# Nanobody replacements against the molybdopterin synthase sulfur carrier subunit

A glycine lies near the end of a helix in the bacterial molybdopterin synthase sulfur carrier subunit, leaving the backbone open to approach. Our binder, a 119-residue nanobody, is modelled against this helix and a neighbouring strand. All structures and outcomes here are computed, and none comes from a binding measurement.

Target sequence: MKTIKIRYFAMLREETGKDWEDLKTNASNLVELFDELKGLYHFSLPREALRAAVNNSFCDWQEQLVDGSEVVLVPPVAGG

Starting binder: QVQLQESGGGLVQAGGSLRLSCAASGSDGPIESMGWYRQAPGKLRELVAAINFYGSPNYADSVKGRFTISRDNAKNTVYLQMNSLKAEDTAVYYCNAAELKRGTISIYWGQGTQVTVSS

A model of the two together, with the target as the first chain:
Amino acid sequence: MKTIKIRYFAMLREETGKDWEDLKTNASNLVELFDELKGLYHFSLPREALRAAVNNSFCDWQEQLVDGSEVVLVPPVAGG
Amino acid sequence: QVQLQESGGGLVQAGGSLRLSCAASGSDGPIESMGWYRQAPGKLRELVAAINFYGSPNYADSVKGRFTISRDNAKNTVYLQMNSLKAEDTAVYYCNAAELKRGTISIYWGQGTQVTVSS
Repeated sequence: MKTIKIRYFAMLREETGKDWEDLKTNASNLVELFDELKGLYHFSLPREALRAAVNNSFCDWQEQLVDGSEVVLVPPVAGG
Repeated sequence: QVQLQESGGGLVQAGGSLRLSCAASGSDGPIESMGWYRQAPGKLRELVAAINFYGSPNYADSVKGRFTISRDNAKNTVYLQMNSLKAEDTAVYYCNAAELKRGTISIYWGQGTQVTVSS
């Protein structure tokens, strides 16, 4: 089981109630990670509407996760 | 370590019903969320339904109106009532639990139970 740091922005902060969290998970990639997060929170946007970054680099959703990975989830923002 | 024990899977005709159960044991902290995911051959695992500690459910669009999730907090047990089953509901169904311990959420998975819907 690995520990992933997740940072939320804009509406995702409202939907999770968090700016960030540590999560212990066996998820191998961003697709699996987001799928687990959908079980925790009521997200209004599908994965395809979001952008994701791992360790400060935007990447596709098949990006592999390792222990200590820092994931940022970014939705489209209104007016911006 | 949280251990999840699933039951209730099986073979059923289309239009039929099944009820899945999953009991969590060995938790050191509250179980914030319990739920069900499913994986059909050649497909990614997908959320079916989840329910938080306060009883607020979340459903995949494909099962809304047909499936009902519920939870017994005293038993740390989650249930999935599956009605109006279709062939596309055939999958291995996995129980999932999110334990909150010392401010960190840990995600645990069951071993899965097969649900097969025949036409």

Numbering runs sequentially along each chain, without an antibody scheme. At the start, binder S33 and Y37 hydrogen-bond to the backbone of that glycine, target G39. In CDR3, binder I105 and I107 form backbone hydrogen bonds with target K24, while their side chains rest against target L23 and L40. Binder W109 hydrogen-bonds to target E36.

Replacements always refer to the binder. Each mutant is built on the running best and is carried forward only where stated.

## S106W

Carrying S106W, the binder is predicted to be stronger than the starting design. The CDR3 serine only grazes target M1 and K24, whereas tryptophan lies against both, although binder T104 loses its contact with K24. A broad ring plausibly suits the methionine and the hydrocarbon stem of the lysine. This mutant becomes the running best.

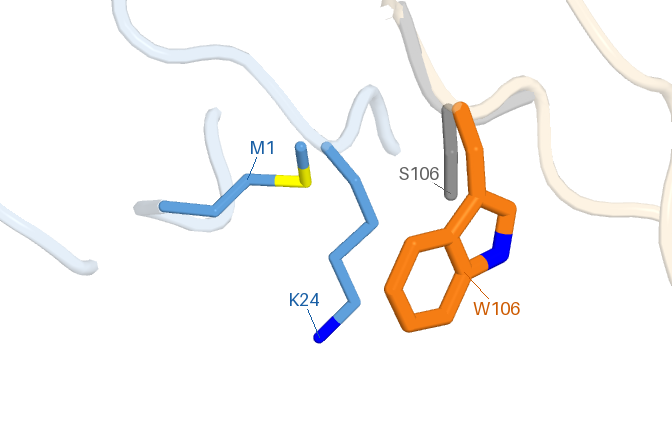
S106W beside target M1 and K24, with the old side chain gray, the new one orange and target residues blue. In every panel, a dashed line is a polar contact in that particular model; some don't hold up in repeat predictions, and the text doesn't count them.

## S56L + I105L + I107Y

Variant S56L + I105L + I107Y behaves in the model as a severely compromised binder, with no reliable placement on the target. Binder S56 only brushes target H42, but both isoleucines contact target L23 and bond to the K24 backbone. Disturbing that pair is a likely cause, though the replacements cannot be separated.

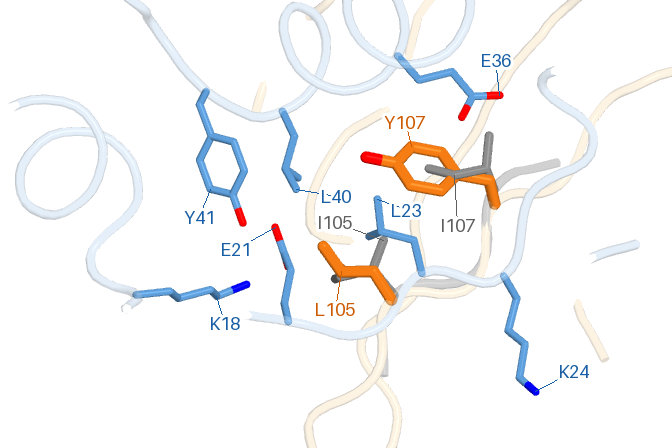
I105L and I107Y near target L23, K24, E36 and L40.

## P57T

With P57T, the predicted association with the target seems to hold. Proline and threonine at this CDR2 position both make only marginal contact with target H42, so the interface has little to gain or lose.

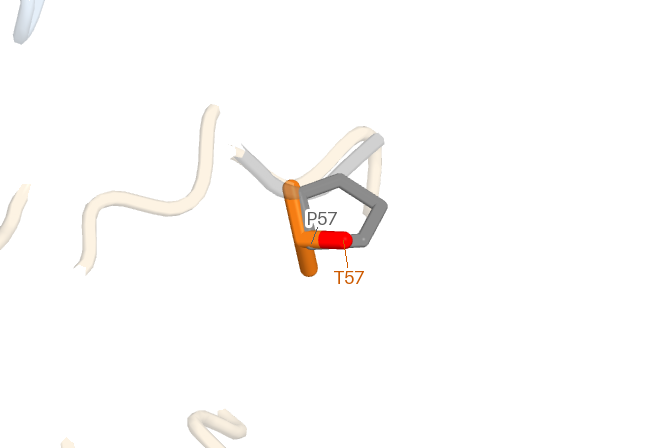
P57T, with no target residue close enough to be drawn.

## S33G + P57A + W106Y

When S33G + P57A + W106Y is introduced into the running best, predicted binding is essentially unchanged. Glycine gives up the CDR1 hydrogen bond to target G39, and alanine stays peripheral. Tyrosine keeps the contacts with target M1 and K24, suggesting that another aromatic ring can serve at 106, although opposing effects could cancel here.

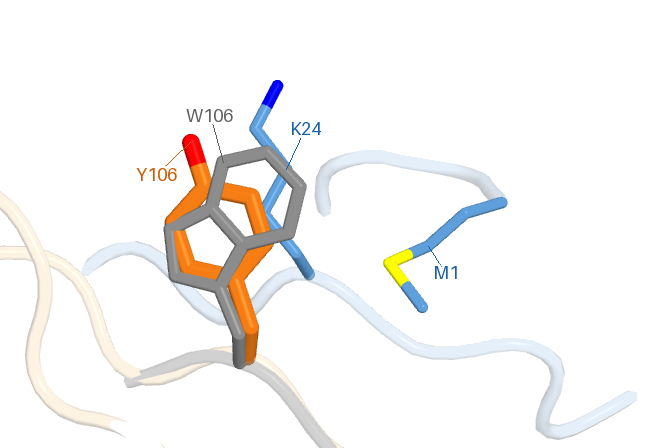
W106Y beside target M1 and K24.

## F53K + P57T + T104V

With F53K + P57T + T104V, the modelled complex seems more tightly bound. Neither residue at binder position 53 contacts the target steadily, and position 57 remains marginal. Valine at 104 settles against target D22, which threonine only skimmed. Swapping a hydroxyl for a methyl may improve that fit, but its contribution is not isolated. All three replacements enter the running best.

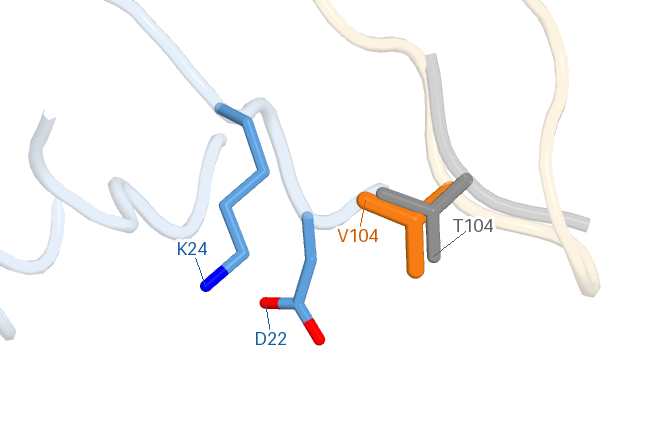
T104V beside target D22 and K24.

## A50M + I107V + Y108S

The A50M + I107V + Y108S variant is predicted to bind far less tightly than the running best, and its position is uncertain. Methionine may crowd target G39, where alanine fits closely. Valine shortens the side chain touching target L23 and E36, and serine removes the ring lying against target M1. Any of these could contribute.

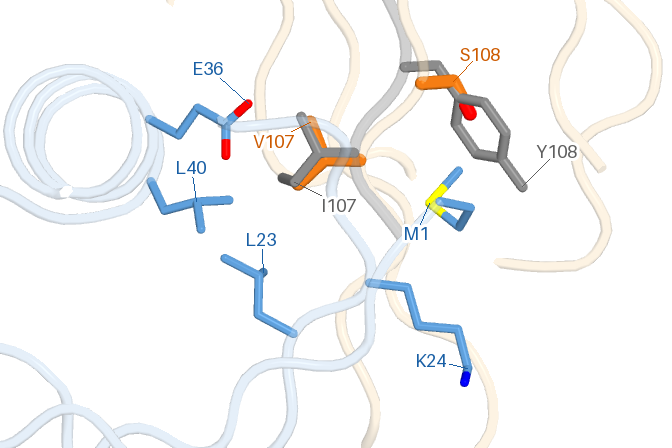
I107V and Y108S near target M1, L23, K24, E36 and L40.

## T57N + V104D + I107W

Carrying T57N + V104D + I107W, the binder is expected to be much weaker, and no dependable complex emerges. Position 57 has little contact to lose. Aspartate at 104 would put a negative charge beside target D22, and tryptophan may be too large for the space between target L23 and E36.

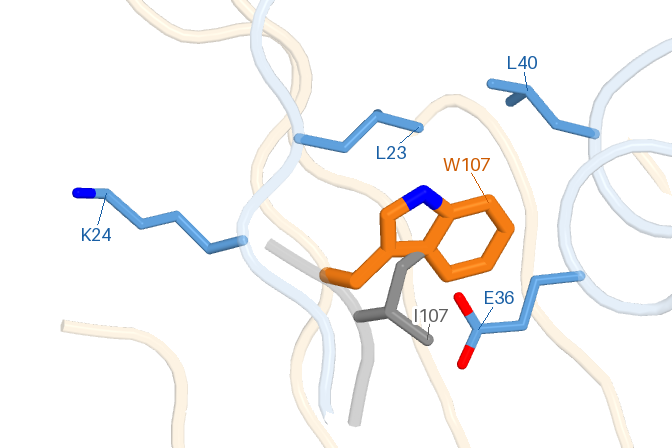
I107W near target L23, K24, E36 and L40.

## T57L + I105L + I107N

Variant T57L + I105L + I107N behaves computationally as a badly compromised binder without a settled orientation. Alongside the peripheral change at 57, both CDR3 isoleucines are replaced. Asparagine would bring a polar amide against target L23, probably a poor substitute for a hydrocarbon side chain.

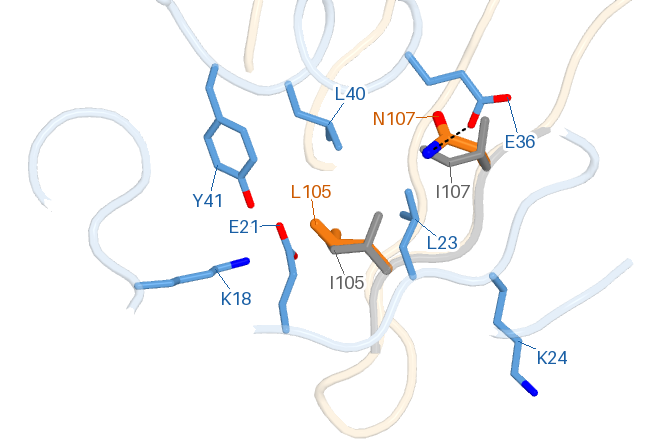
I105L and I107N near target L23, K24, E36 and L40.

## W106S

With W106S, the predicted association deteriorates sharply. Serine keeps no steady hold on target M1 or K24. Binder V104 picks up contact with K24, but binder Y37 loses its hydrogen bond to target G39, and binder N58 its contact with target H42. This single reversion suggests that the ring also steadies distant parts of the interface.

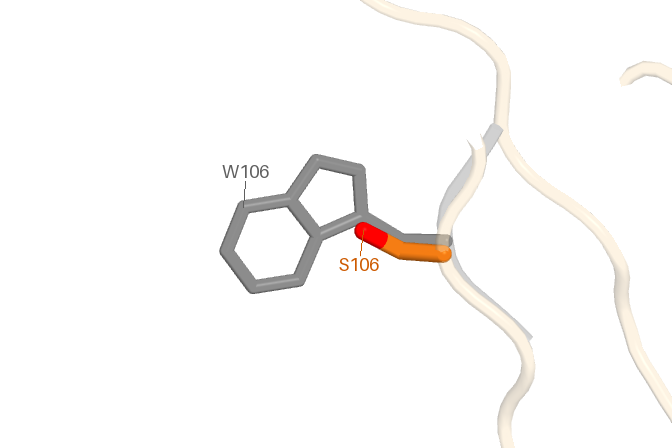
W106S, with the old binder laid onto the new pose and no target residue close enough to be drawn.

## V104K + I105A + I107L

When V104K + I105A + I107L is introduced, predicted binding is greatly weakened and the binder cannot be placed with confidence. Lysine could in principle pair with target D22, but alanine removes most of the side chain touching target L23 and L40. Leucine also shifts the branch point at 107, so lost hydrophobic fit is a reasonable guess.

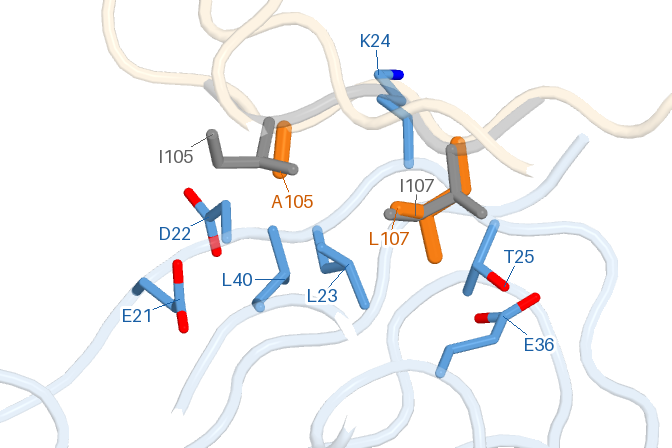
I105A and I107L, laid onto the earlier design's pose, near target L23, K24, T25, E36 and L40.

## N58W + V104E + W106Q

With N58W + V104E + W106Q, the modelled complex seems far more loosely bound, and its geometry is unresolved. Tryptophan displaces an asparagine that bonds to the target K38 backbone, glutamate brings like charge toward target D22, and glutamine removes the ring over target M1 and K24. The last change echoes W106S, though all three may matter.

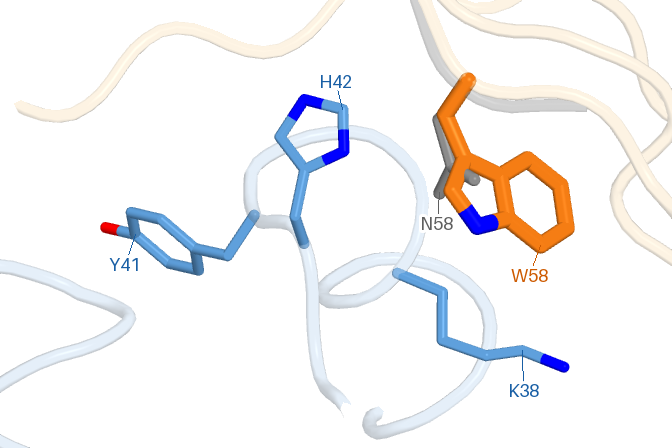
N58W, laid onto the earlier design's pose, near target K38, Y41 and H42.

## S33P + S56N + I107P

The S33P + S56N + I107P variant is predicted to bind much less tightly, with no trustworthy arrangement. In the running best, binder S33 hydrogen-bonds to target G39, and binder S56 now does so to target H42. Both are replaced, and proline at 107 lacks the backbone NH used in strand pairing, which could disrupt the link to target K24.

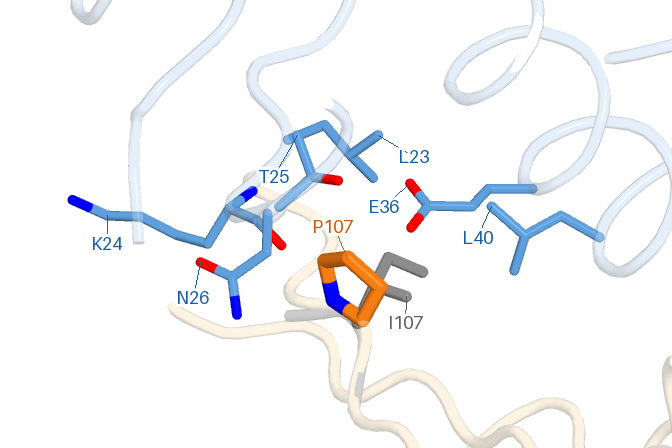
I107P, laid onto the earlier design's pose, near target L23, K24, T25, E36 and L40.

## N58L

Carrying N58L, the binder is predicted to be no different in strength from the running best. Leucine trades the hydrogen bond to the target K38 backbone for nonpolar contact with K38, and still touches target H42. Elsewhere, some contacts form and others lapse, including the bond from binder Y37 to target G39. The exchanges appear to balance.

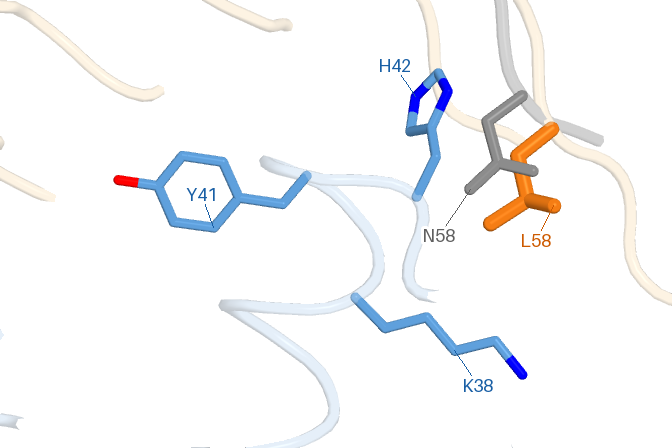
N58L beside target K38, Y41 and H42.

## W106N

Variant W106N behaves in the prediction as a heavily compromised binder and adopts a different pose. Asparagine makes no lasting target contact where tryptophan covers M1 and K24. Like serine, it seems too small and polar for this surface.

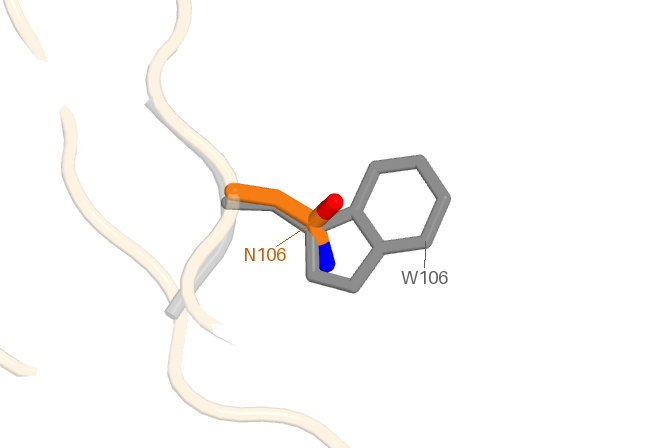
W106N, with the old binder laid onto the new pose and no target residue close enough to be drawn.

## S33F + T57G + I107Y

With S33F + T57G + I107Y, the computed association deteriorates greatly, leaving no credible binding mode. Phenylalanine puts bulk where serine bonds to target G39, glycine may loosen CDR2, and tyrosine may crowd target L23 and E36. Every mutant altering I107 has fared this way, but always with other replacements present.

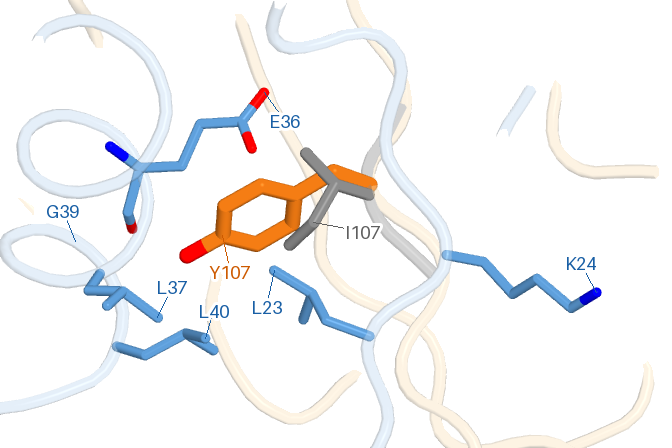
I107Y, laid onto the earlier design's pose, near target L23, K24, E36 and L40.

## T57I + N58D + I105L

When T57I + N58D + I105L is introduced, predicted binding is weakened. Position 57 stays marginal. Aspartate touches target H42 but loses the bond to the K38 backbone, perhaps because it has no amide donor. Leucine at 105 keeps target K24 and L40 but loses L23, and binder Y37 no longer bonds to target G39. These losses may add up.

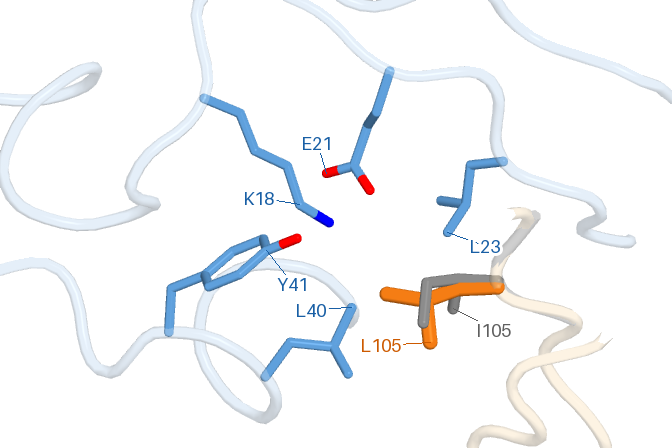
I105L near target L23, L40 and Y41.

## S56G + T57N + V104L

With S56G + T57N + V104L, the modelled complex seems much more loosely bound. Glycine forfeits the hydrogen bond to target H42, asparagine remains at the fringe, and leucine touches target K24 as well as D22. The lost bond or a more flexible CDR2 may contribute, but the contacts hardly explain so large a drop.

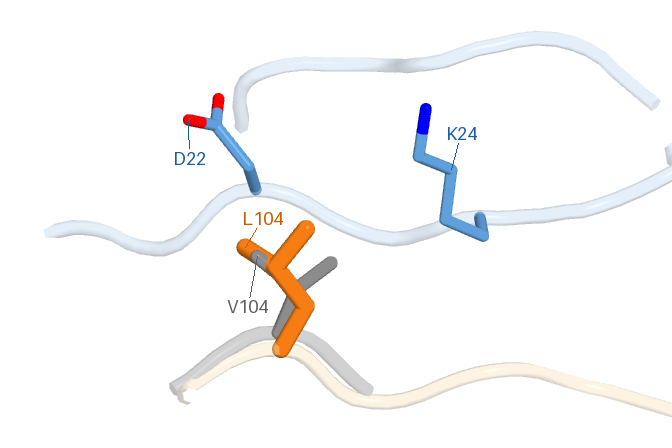
V104L beside target D22 and K24.

## D28I + A50T + N58L

The D28I + A50T + N58L variant is predicted to bind more tightly than the running best. Threonine at 50 keeps alanine's contact with target G39 and adds hydrogen bonds to the G39 backbone and target H42, while binder Y37 loses its bond to G39. Leucine at 58 again lies against target K38 and H42.

N58L alone is neutral and position 28 has no steady target contact, so A50T is the likeliest source of the gain, although it is not tried alone. All three replacements are carried forward.

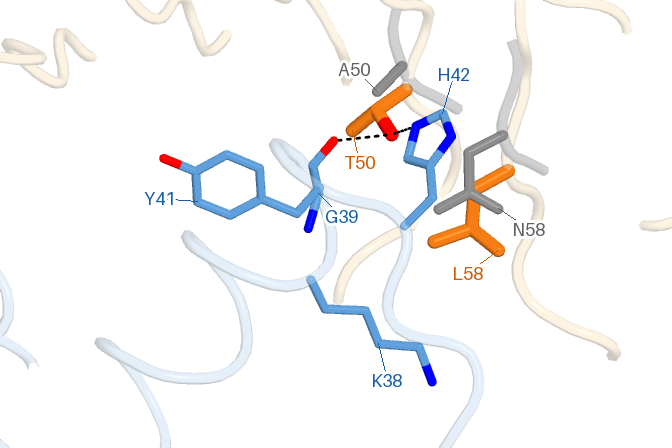
A50T and N58L beside target K38, G39, Y41 and H42.

## T50Y

Carrying T50Y, the binder is expected to be far weaker than the running best. Tyrosine touches target G39 and L40 but makes neither of threonine's hydrogen bonds, and binder S33 loses contact with L40. A small side chain apparently fits against the glycine, whereas the ring holds its hydroxyl too far out to make the same bonds.

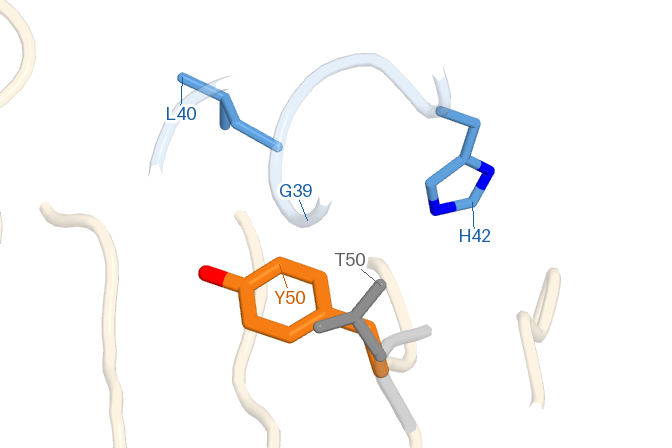
T50Y beside target G39, L40 and H42.

## What the predictions favor

The overall best carries D28I + A50T + F53K + P57T + N58L + T104V + S106W. It has a confidently modelled interface and is predicted to bind far better than the starting design.

Final binder: QVQLQESGGGLVQAGGSLRLSCAASGSIGPIESMGWYRQAPGKLRELVATINKYGSTLYADSVKGRFTISRDNAKNTVYLQMNSLKAEDTAVYYCNAAELKRGVIWIYWGQGTQVTVSS

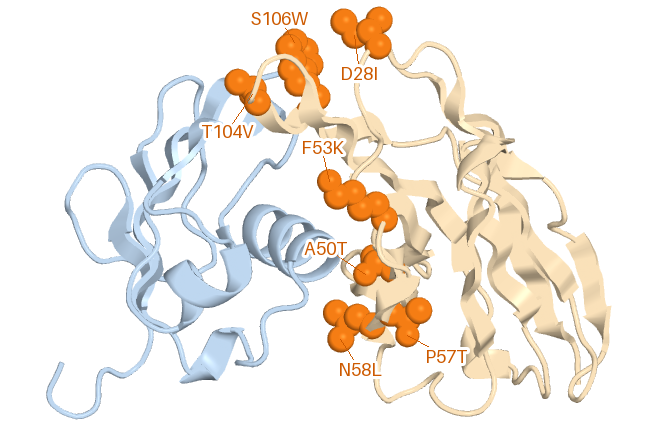
The whole final complex, with the target pale blue, the binder pale orange and side chains that differ from the start as orange spheres.

Along the target strand, the predictions favor keeping binder I105 and I107, which pair with the K24 backbone and set branched hydrocarbon against L23. The evidence for both comes from combined replacements. Between them, position 106 wants an aromatic ring over target M1 and K24: tryptophan, or possibly tyrosine. Binder Y108 also touches M1.

Along the helix, the predictions favor a small hydrogen-bonding side chain at binder position 50, with threonine reaching target G39 and H42. Position 58 accepts asparagine or leucine beside target K38. Binder S33, Y37 and W109 supply hydrogen bonds to target G39, D35 and E36 respectively, though the first appears dispensable.

The clearest things to avoid are small polar residues at 106 and a bulky ring at 50. Replacing I107, putting a charge at 104 or putting glycine in CDR2 also accompanies large predicted losses, although none of these changes is isolated.